Editing a minibinder against a Mob1/phocein family protein

The target is a Mob1/phocein family protein from Bilateria: MISVSIEVCFSDIPFPKDFRQICKKILTRLFRVFVHVYIHHFDRLIDIGAEPHVNTLYKHFYFFVTEHSMVSSKELEALKEMTERLLESSHNRRFRHVQAKLVG

The starting binder is: MSEEEEIILSIYKAIEKVEDPILKASGDDDDDALFDLFSSDGGVNIIMRVLASAQPFVRFLRRYLRKS

In silico complex, binder last:
Amino acid sequence: MISVSIEVCFSDIPFPKDFRQICKKILTRLFRVFVHVYIHHFDRLIDIGAEPHVNTLYKHFYFFVTEHSMVSSKELEALKEMTERLLESSHNRRFRHVQAKLVG
Amino acid sequence: MSEEEEIILSIYKAIEKVEDPILKASGDDDDDALFDLFSSDGGVNIIMRVLASAQPFVRFLRRYLRKS
């Protein structure tokens, strides 16, 4: 019922009245996956060559959730330093190099 | 089921596959399940698919928010 209940909500009511809260919950959980991977498994991302791809996914995700306030600022603090470095290197088009490695 | 509903259900199910092991590991224990997930190519693929699902989910939500 729980997993099916998300599917049933869409079928019975195309946009249920709690749809935004459900989406916020999903997006917050997705953000926590980004947090866990960046903080605890960054070396693995580098080893498999996935870091540039995950950085791109994260930046697009970040702009959306902040534009629409879908993830709380308290949650976003977990990656504040990483986010600032990623945005500064690409958003402002400056060649100022940020130390790439986060220290834990 | 519409394409949008399929995307959302897929993302939710994929997050559950990754979030359960992550929640177990956050209790200060090295959980064998989480270690196996990140140590294998299969587990990395699952995590990468979950992270990659952010783009279609965001695209769907942008359309929804414009309607409302």

Binding was never measured here, and all structures and outcomes are computed predictions.

Problem: The starting design is the first parent, the running best on which each step is made. What does the loop edit S39I do to it?

Solution: Predicted binding is reduced, and the edit is dropped. S39 only grazes target R44, and the variant cannot be placed reliably on the target. A branched, nonpolar side chain may suit this loop less well than a small polar one, but no new contacts are available to confirm that.

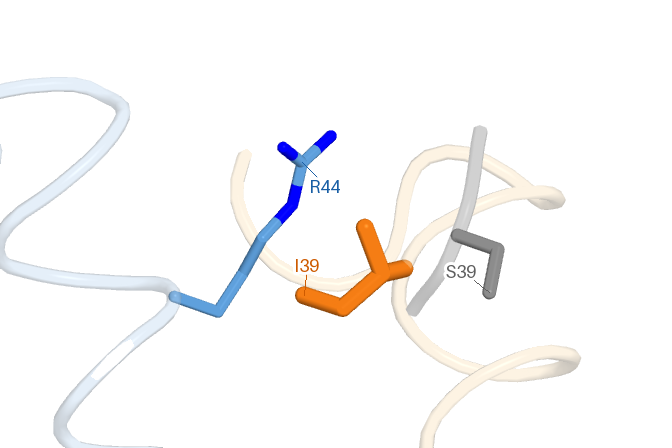
S39I overlaid on the parent's pose near target R44, with the old side chain gray, the new one orange and target residues blue. In every panel, a dashed line is a polar contact in that particular model; the text follows the consensus of the predictions, so the two can differ.

Problem: What happens when E5K and L9H in helix 1 are combined with V58F in helix 3?

Solution: The variant is predicted to bind more weakly, so the parent stays. Binder E5 and L9 have no lasting contact with the target, whereas V58 rests against target F64. Phenylalanine could crowd that spot, but the new pose is uncertain, and the charge reversal and the histidine may also contribute.

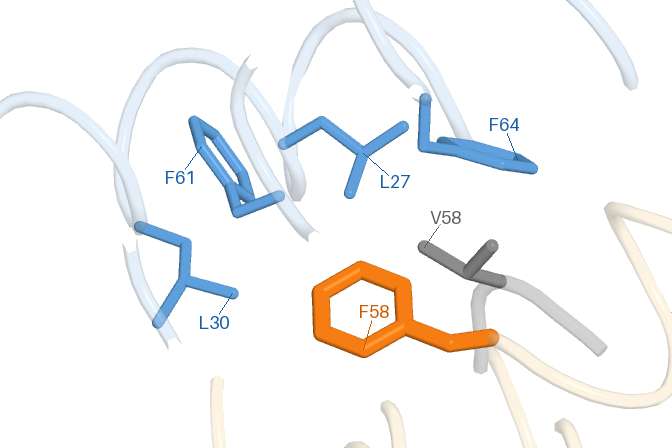
V58F among target L27, L30, F61 and F64.

Problem: Does S68E, which gives the binder's last residue an acidic side chain, make a difference?

Solution: Predicted binding is essentially unchanged, and the edit is not kept. The serine has no regular partner, and the glutamate merely brushes target R20. Elsewhere, binder F38 picks up target L45 while binder A54 leaves target F61.

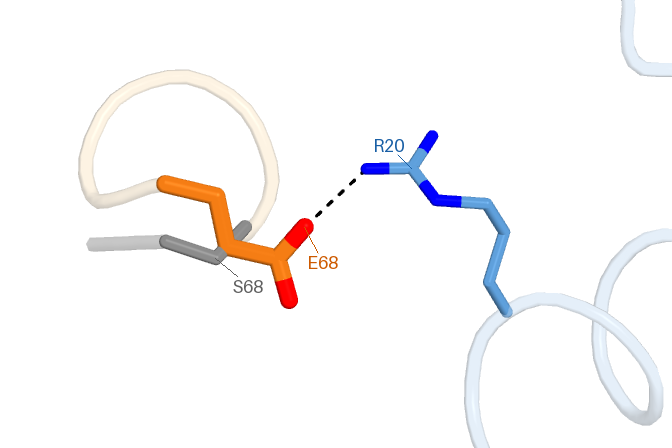
S68E beside target R20.

Problem: How does the design respond to K13L in helix 1?

Solution: Expected affinity stays about level, and the parent is retained. Neither lysine nor leucine engages the target consistently, so the added hydrophobic surface apparently has nothing to bury itself against.

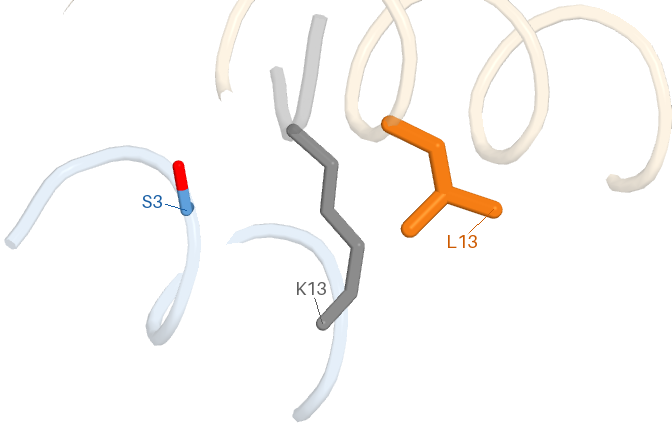
K13L with target S3.

Problem: What comes of making I15V in helix 1, F38E in the loop and L51M in helix 3?

Solution: The combination is expected to reduce affinity and is discarded. In the parent, I15 lies against target R29 and L30, and L51 against target V33, F34 and V54. Binder F38 covers target V37 and H41 and makes a backbone hydrogen bond to target R44. Putting a charge in place of that ring is plausibly costly, although the variant has no dependable pose and no edit can be singled out.

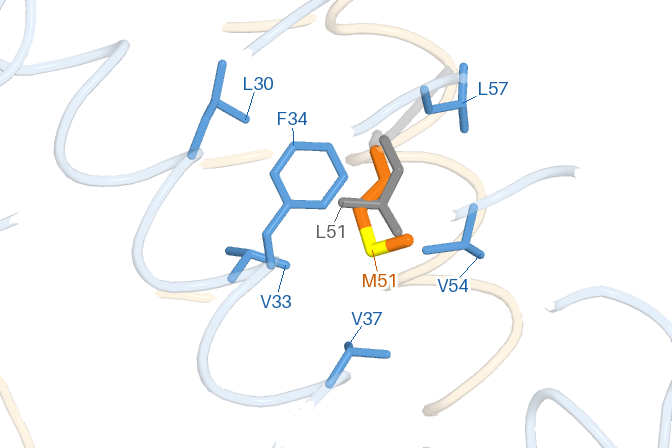
L51M surrounded by target L30, V33, F34, V37, V54 and L57.

Problem: Near the end of helix 3, what is the effect of L65F?

Solution: Predicted binding hardly moves, so leucine stays. L65 touches target F64 and H68, while the phenylalanine touches target F64 and M70. Binder V58 gains target F61, but binder F57 and F60 lose target C23 and F19, respectively. The larger side chain seems to redistribute packing without a net benefit.

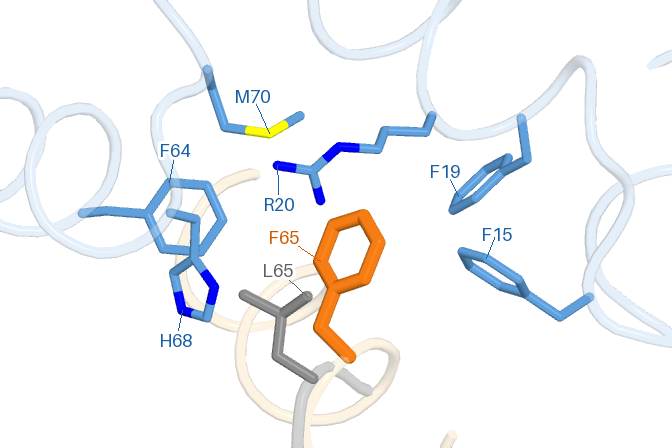
L65F with target F15, F19, F64, H68 and M70.

Problem: How do A54G and Y64L in helix 3 fare together with S68Q at the tail?

Solution: Predicted binding is reduced, and the set is rejected. In the parent, A54 meets target F61, Y64 meets target F15 and F19, and S68 is free of steady contacts. Glycine may loosen the helix and leucine may fit the aromatic patch differently, but the variant's placement is too uncertain to tell.

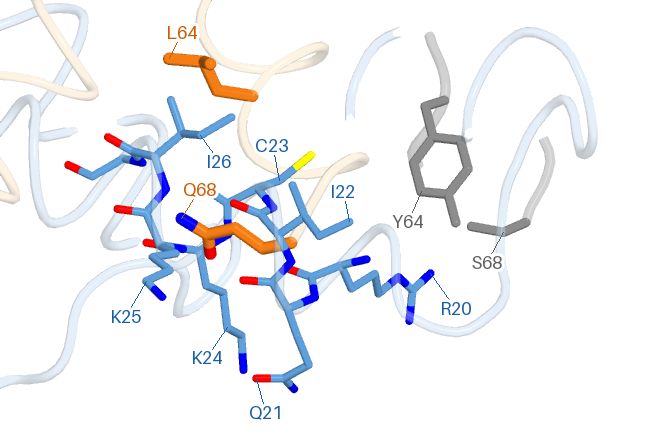
S68Q and Y64L overlaid on the parent's pose, with target R20 through L27.

Problem: What if A54G and Y64L are instead accompanied by Q55I, also in helix 3?

Solution: This variant is also predicted to bind more weakly than the parent, which stands. Binder Q55 lies against target L57, and no trustworthy pose shows what isoleucine does there. The two edits shared with the previous step are natural suspects, though neither is tested alone.

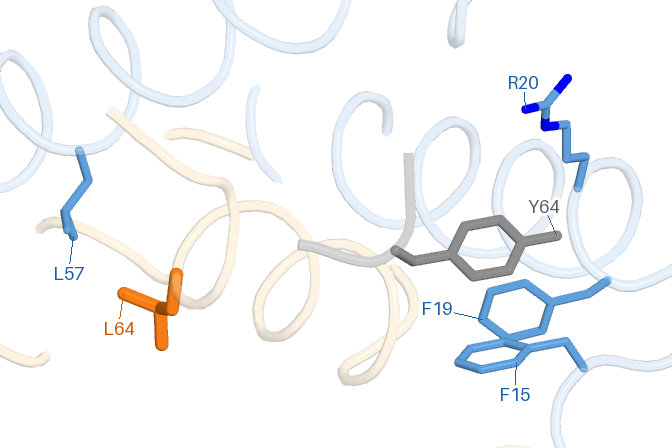
Y64L overlaid on the parent's pose, with target F15, F19, R20 and L57.

Problem: What does the single edit F60Q do in helix 3?

Solution: It is expected to reduce affinity, so phenylalanine remains. Binder F60 sits against target F19, and with glutamine the complex is no longer modelled with confidence. A flexible, polar amide is probably a poor substitute for a ring that packs against another ring.

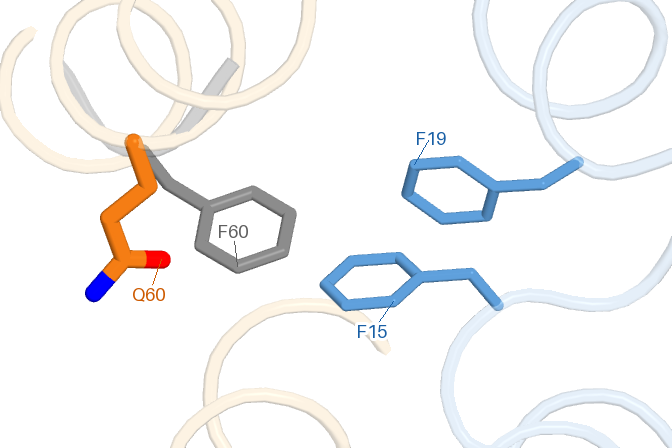
F60Q overlaid on the parent's pose beside target F15 and F19.

Problem: What follows from Y12F in helix 1 plus V44E and F60Y in helix 3?

Solution: Weaker binding is predicted, and none of these edits is kept. In the parent, Y12 contacts target I6 and I26, V44 skims target R44 and I48, and F60 contacts target F19. The edits remove one hydroxyl, add a charge and add another hydroxyl. Extra polarity near nonpolar target residues might hurt, but without a reliable pose the cause stays open.

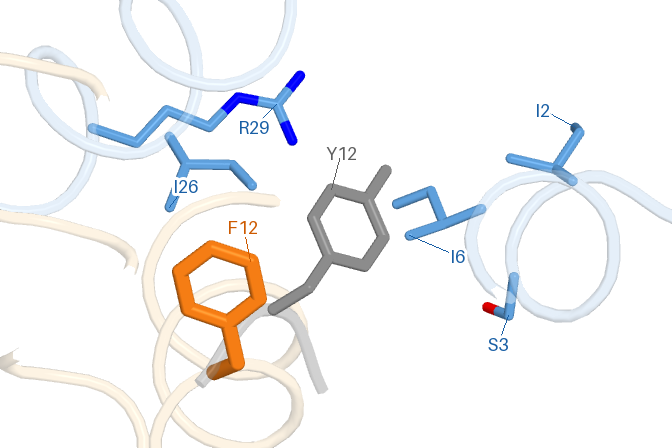
Y12F overlaid on the parent's pose, with target I2, S3, I6, I26 and R29.

Problem: How does the binder fare with Y12S and I15L in helix 1 and S68Q at the tail?

Solution: Predicted binding is improved, and this variant becomes the parent. Where Y12 packed against target I6 and I26, serine only just reaches target I26 and R29. Binder L15 keeps the contacts of isoleucine with target R29 and L30, and Q68 finds no stable partner. The pose shifts, with binder I11 settling on target I26 and binder A54 leaving target F61. A smaller residue at 12 and a helix-friendly leucine at 15 may let helix 1 seat better, but the gain belongs to the edits as a group.

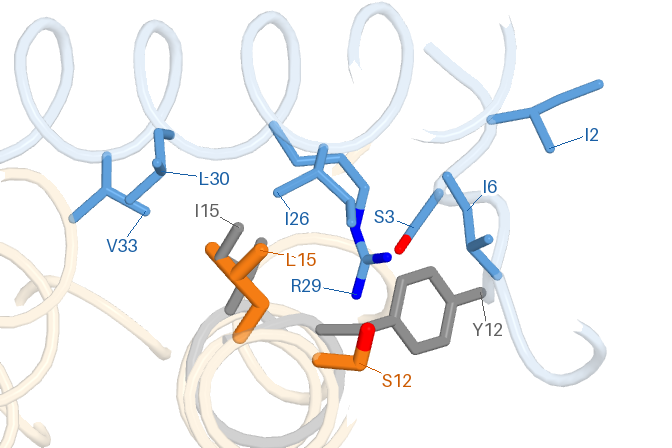
I15L and Y12S with target I6, I26, R29, L30 and V33.

Problem: On this new parent, what do E5Q and L15M in helix 1 and D32S in the loop bring?

Solution: They are expected to reduce affinity and are set aside. Binder E5 lies against target F10, a contact that glutamine does not hold. Methionine still meets target R29 and L30, and binder position 32 stays unengaged. Elsewhere, binder F35 loses target H41, while binder I22 gains target H36 and F38 regains its backbone hydrogen bond to target R44. These mixed changes identify no single cause.

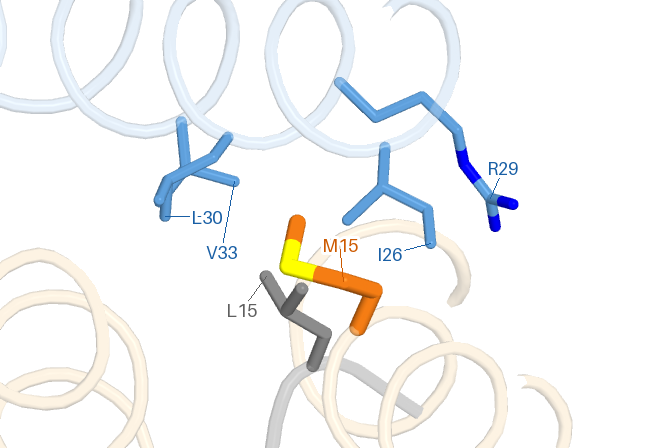
L15M with target I26, R29, L30 and V33.

Problem: What happens when Y64K replaces a ring in helix 3 with a positive charge?

Solution: Predicted binding is about the same, and the parent keeps its tyrosine. Packing against target F19 gives way to a salt bridge with target E7. The two interactions may be of similar worth, which suggests that this position does not strictly need a ring.

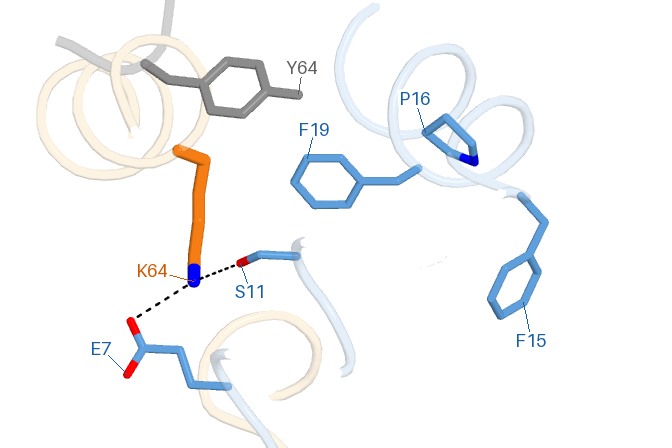
Y64K with target E7, S11, F15, P16 and F19.

Problem: How does the charge reversal R62E in helix 3 play out?

Solution: Expected affinity is little changed, so arginine stays. R62 forms a salt bridge with target E67, whereas glutamate hydrogen bonds to target H60, and both lean on target F64. Binder V58 also gains contact with target H60. The new interactions may compensate for the lost charge pair.

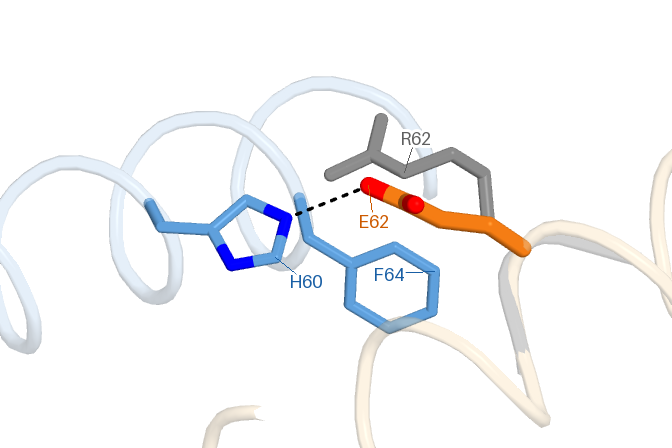
R62E near target H60 and F64, with the parent overlaid on the new pose.

Problem: What is the result of I22Y in helix 2?

Solution: The variant is predicted to bind more tightly and takes over as parent. Neither the isoleucine it replaces nor the tyrosine holds a steady contact with the target. Binder F38 recovers its backbone hydrogen bond to target R44, while binder F35 loses target H41 and R62 loses its salt bridge to target E67. The effect may be indirect, as the contacts do not explain it.

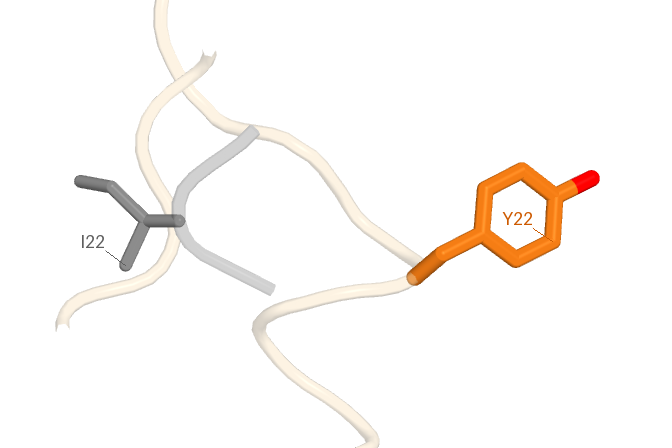
I22Y with the parent overlaid on the new pose and no target residue near enough to draw.

Problem: What do I7L in helix 1 and V50A and F60G in helix 3 do together?

Solution: Predicted binding is greatly reduced, and the parent stays. Binder position 7 has no firm contact either way, and position 50 touches target L30 lightly with either side chain. Glycine at 60 gives up the packing against target F19. Binder L61 also loses target L27, and F38 loses target V37, though F35 regains target H41. Removing the ring and placing glycine in a helix is a likely cause, in line with F60Q, but this step does not isolate it.

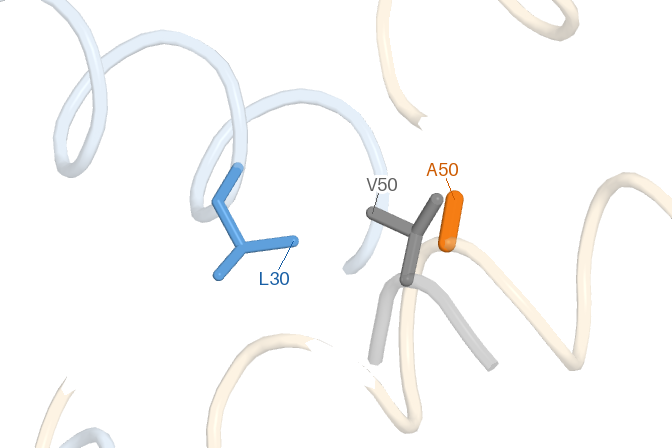
V50A beside target L30.

Problem: How does the loop edit L34Y affect the design?

Solution: It is expected to enhance affinity greatly, and it is carried forward. Like leucine, tyrosine rests on target V33 and H36, and it adds a hydrogen bond to the backbone of target R32. Binder I11 also gains target L30, and binder I47 gains target V37. The ring appears to preserve the packing while its hydroxyl supplies a polar anchor, perhaps helping the helices settle as well.

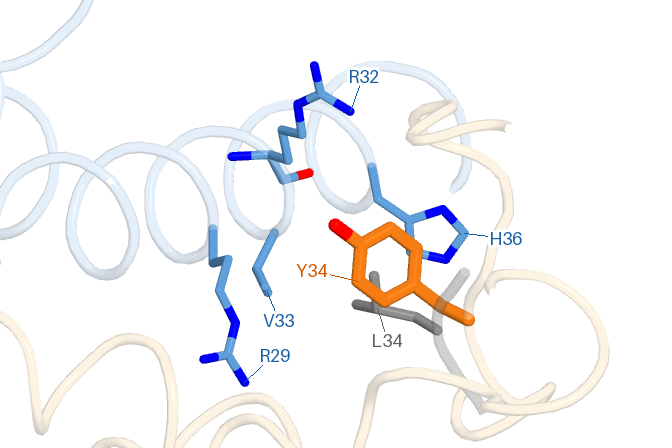
L34Y with target R29, R32, V33 and H36.

The best design overall carries Y12S, I15L, I22Y, L34Y and S68Q. Its interface is modelled with confidence, and it is predicted to bind far more tightly than the start.

Its sequence is: MSEEEEIILSISKALEKVEDPYLKASGDDDDDAYFDLFSSDGGVNIIMRVLASAQPFVRFLRRYLRKQ

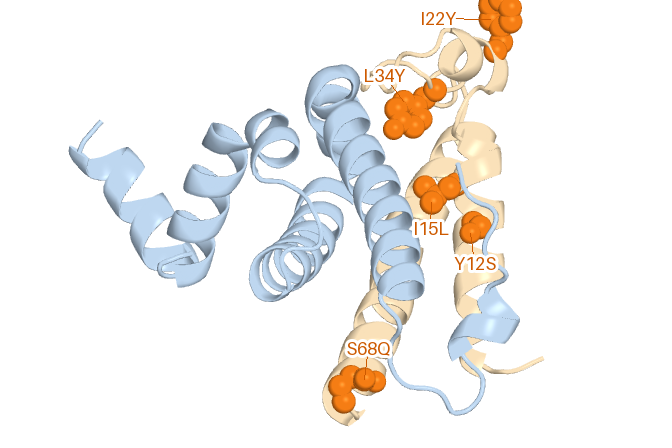
The final complex, with the target pale blue, the binder pale orange and side chains that differ from the start as orange spheres.

For this target, the predictions favor a broad hydrophobic face with polar contacts at its edges. In binder helix 3, nonpolar I47, M48 and L51 together cover target V33, F34, V37 and V54. Farther along, binder F57, F60 and L61 bring large hydrophobic side chains to target F19, C23, I26 and L27, while binder V58 and L65 meet target F64. Helix 1 adds aliphatic I8, I11 and L15 around target I26 and L30, with a small residue at 12 favored as part of a combined edit.

In the binder's loop, the predictions favor tyrosine at 34, which both packs and hydrogen bonds, and the best design retains F38 against target V37, H41 and R44. Acidic binder residues E19 and D41 pair with target R29 and R44, respectively. Tyrosine is also favored at binder position 22, for unclear reasons, while positions 13, 62, 64, 65 and 68 tolerate the single edits tried.

The predictions argue against giving up the ring of binder F60 or placing isoleucine at 39. More tentatively, because these edits appear only in combinations, they also disfavor glycine in helix 3, a bulky ring at 58 and acidic replacements for binder F38 or V44.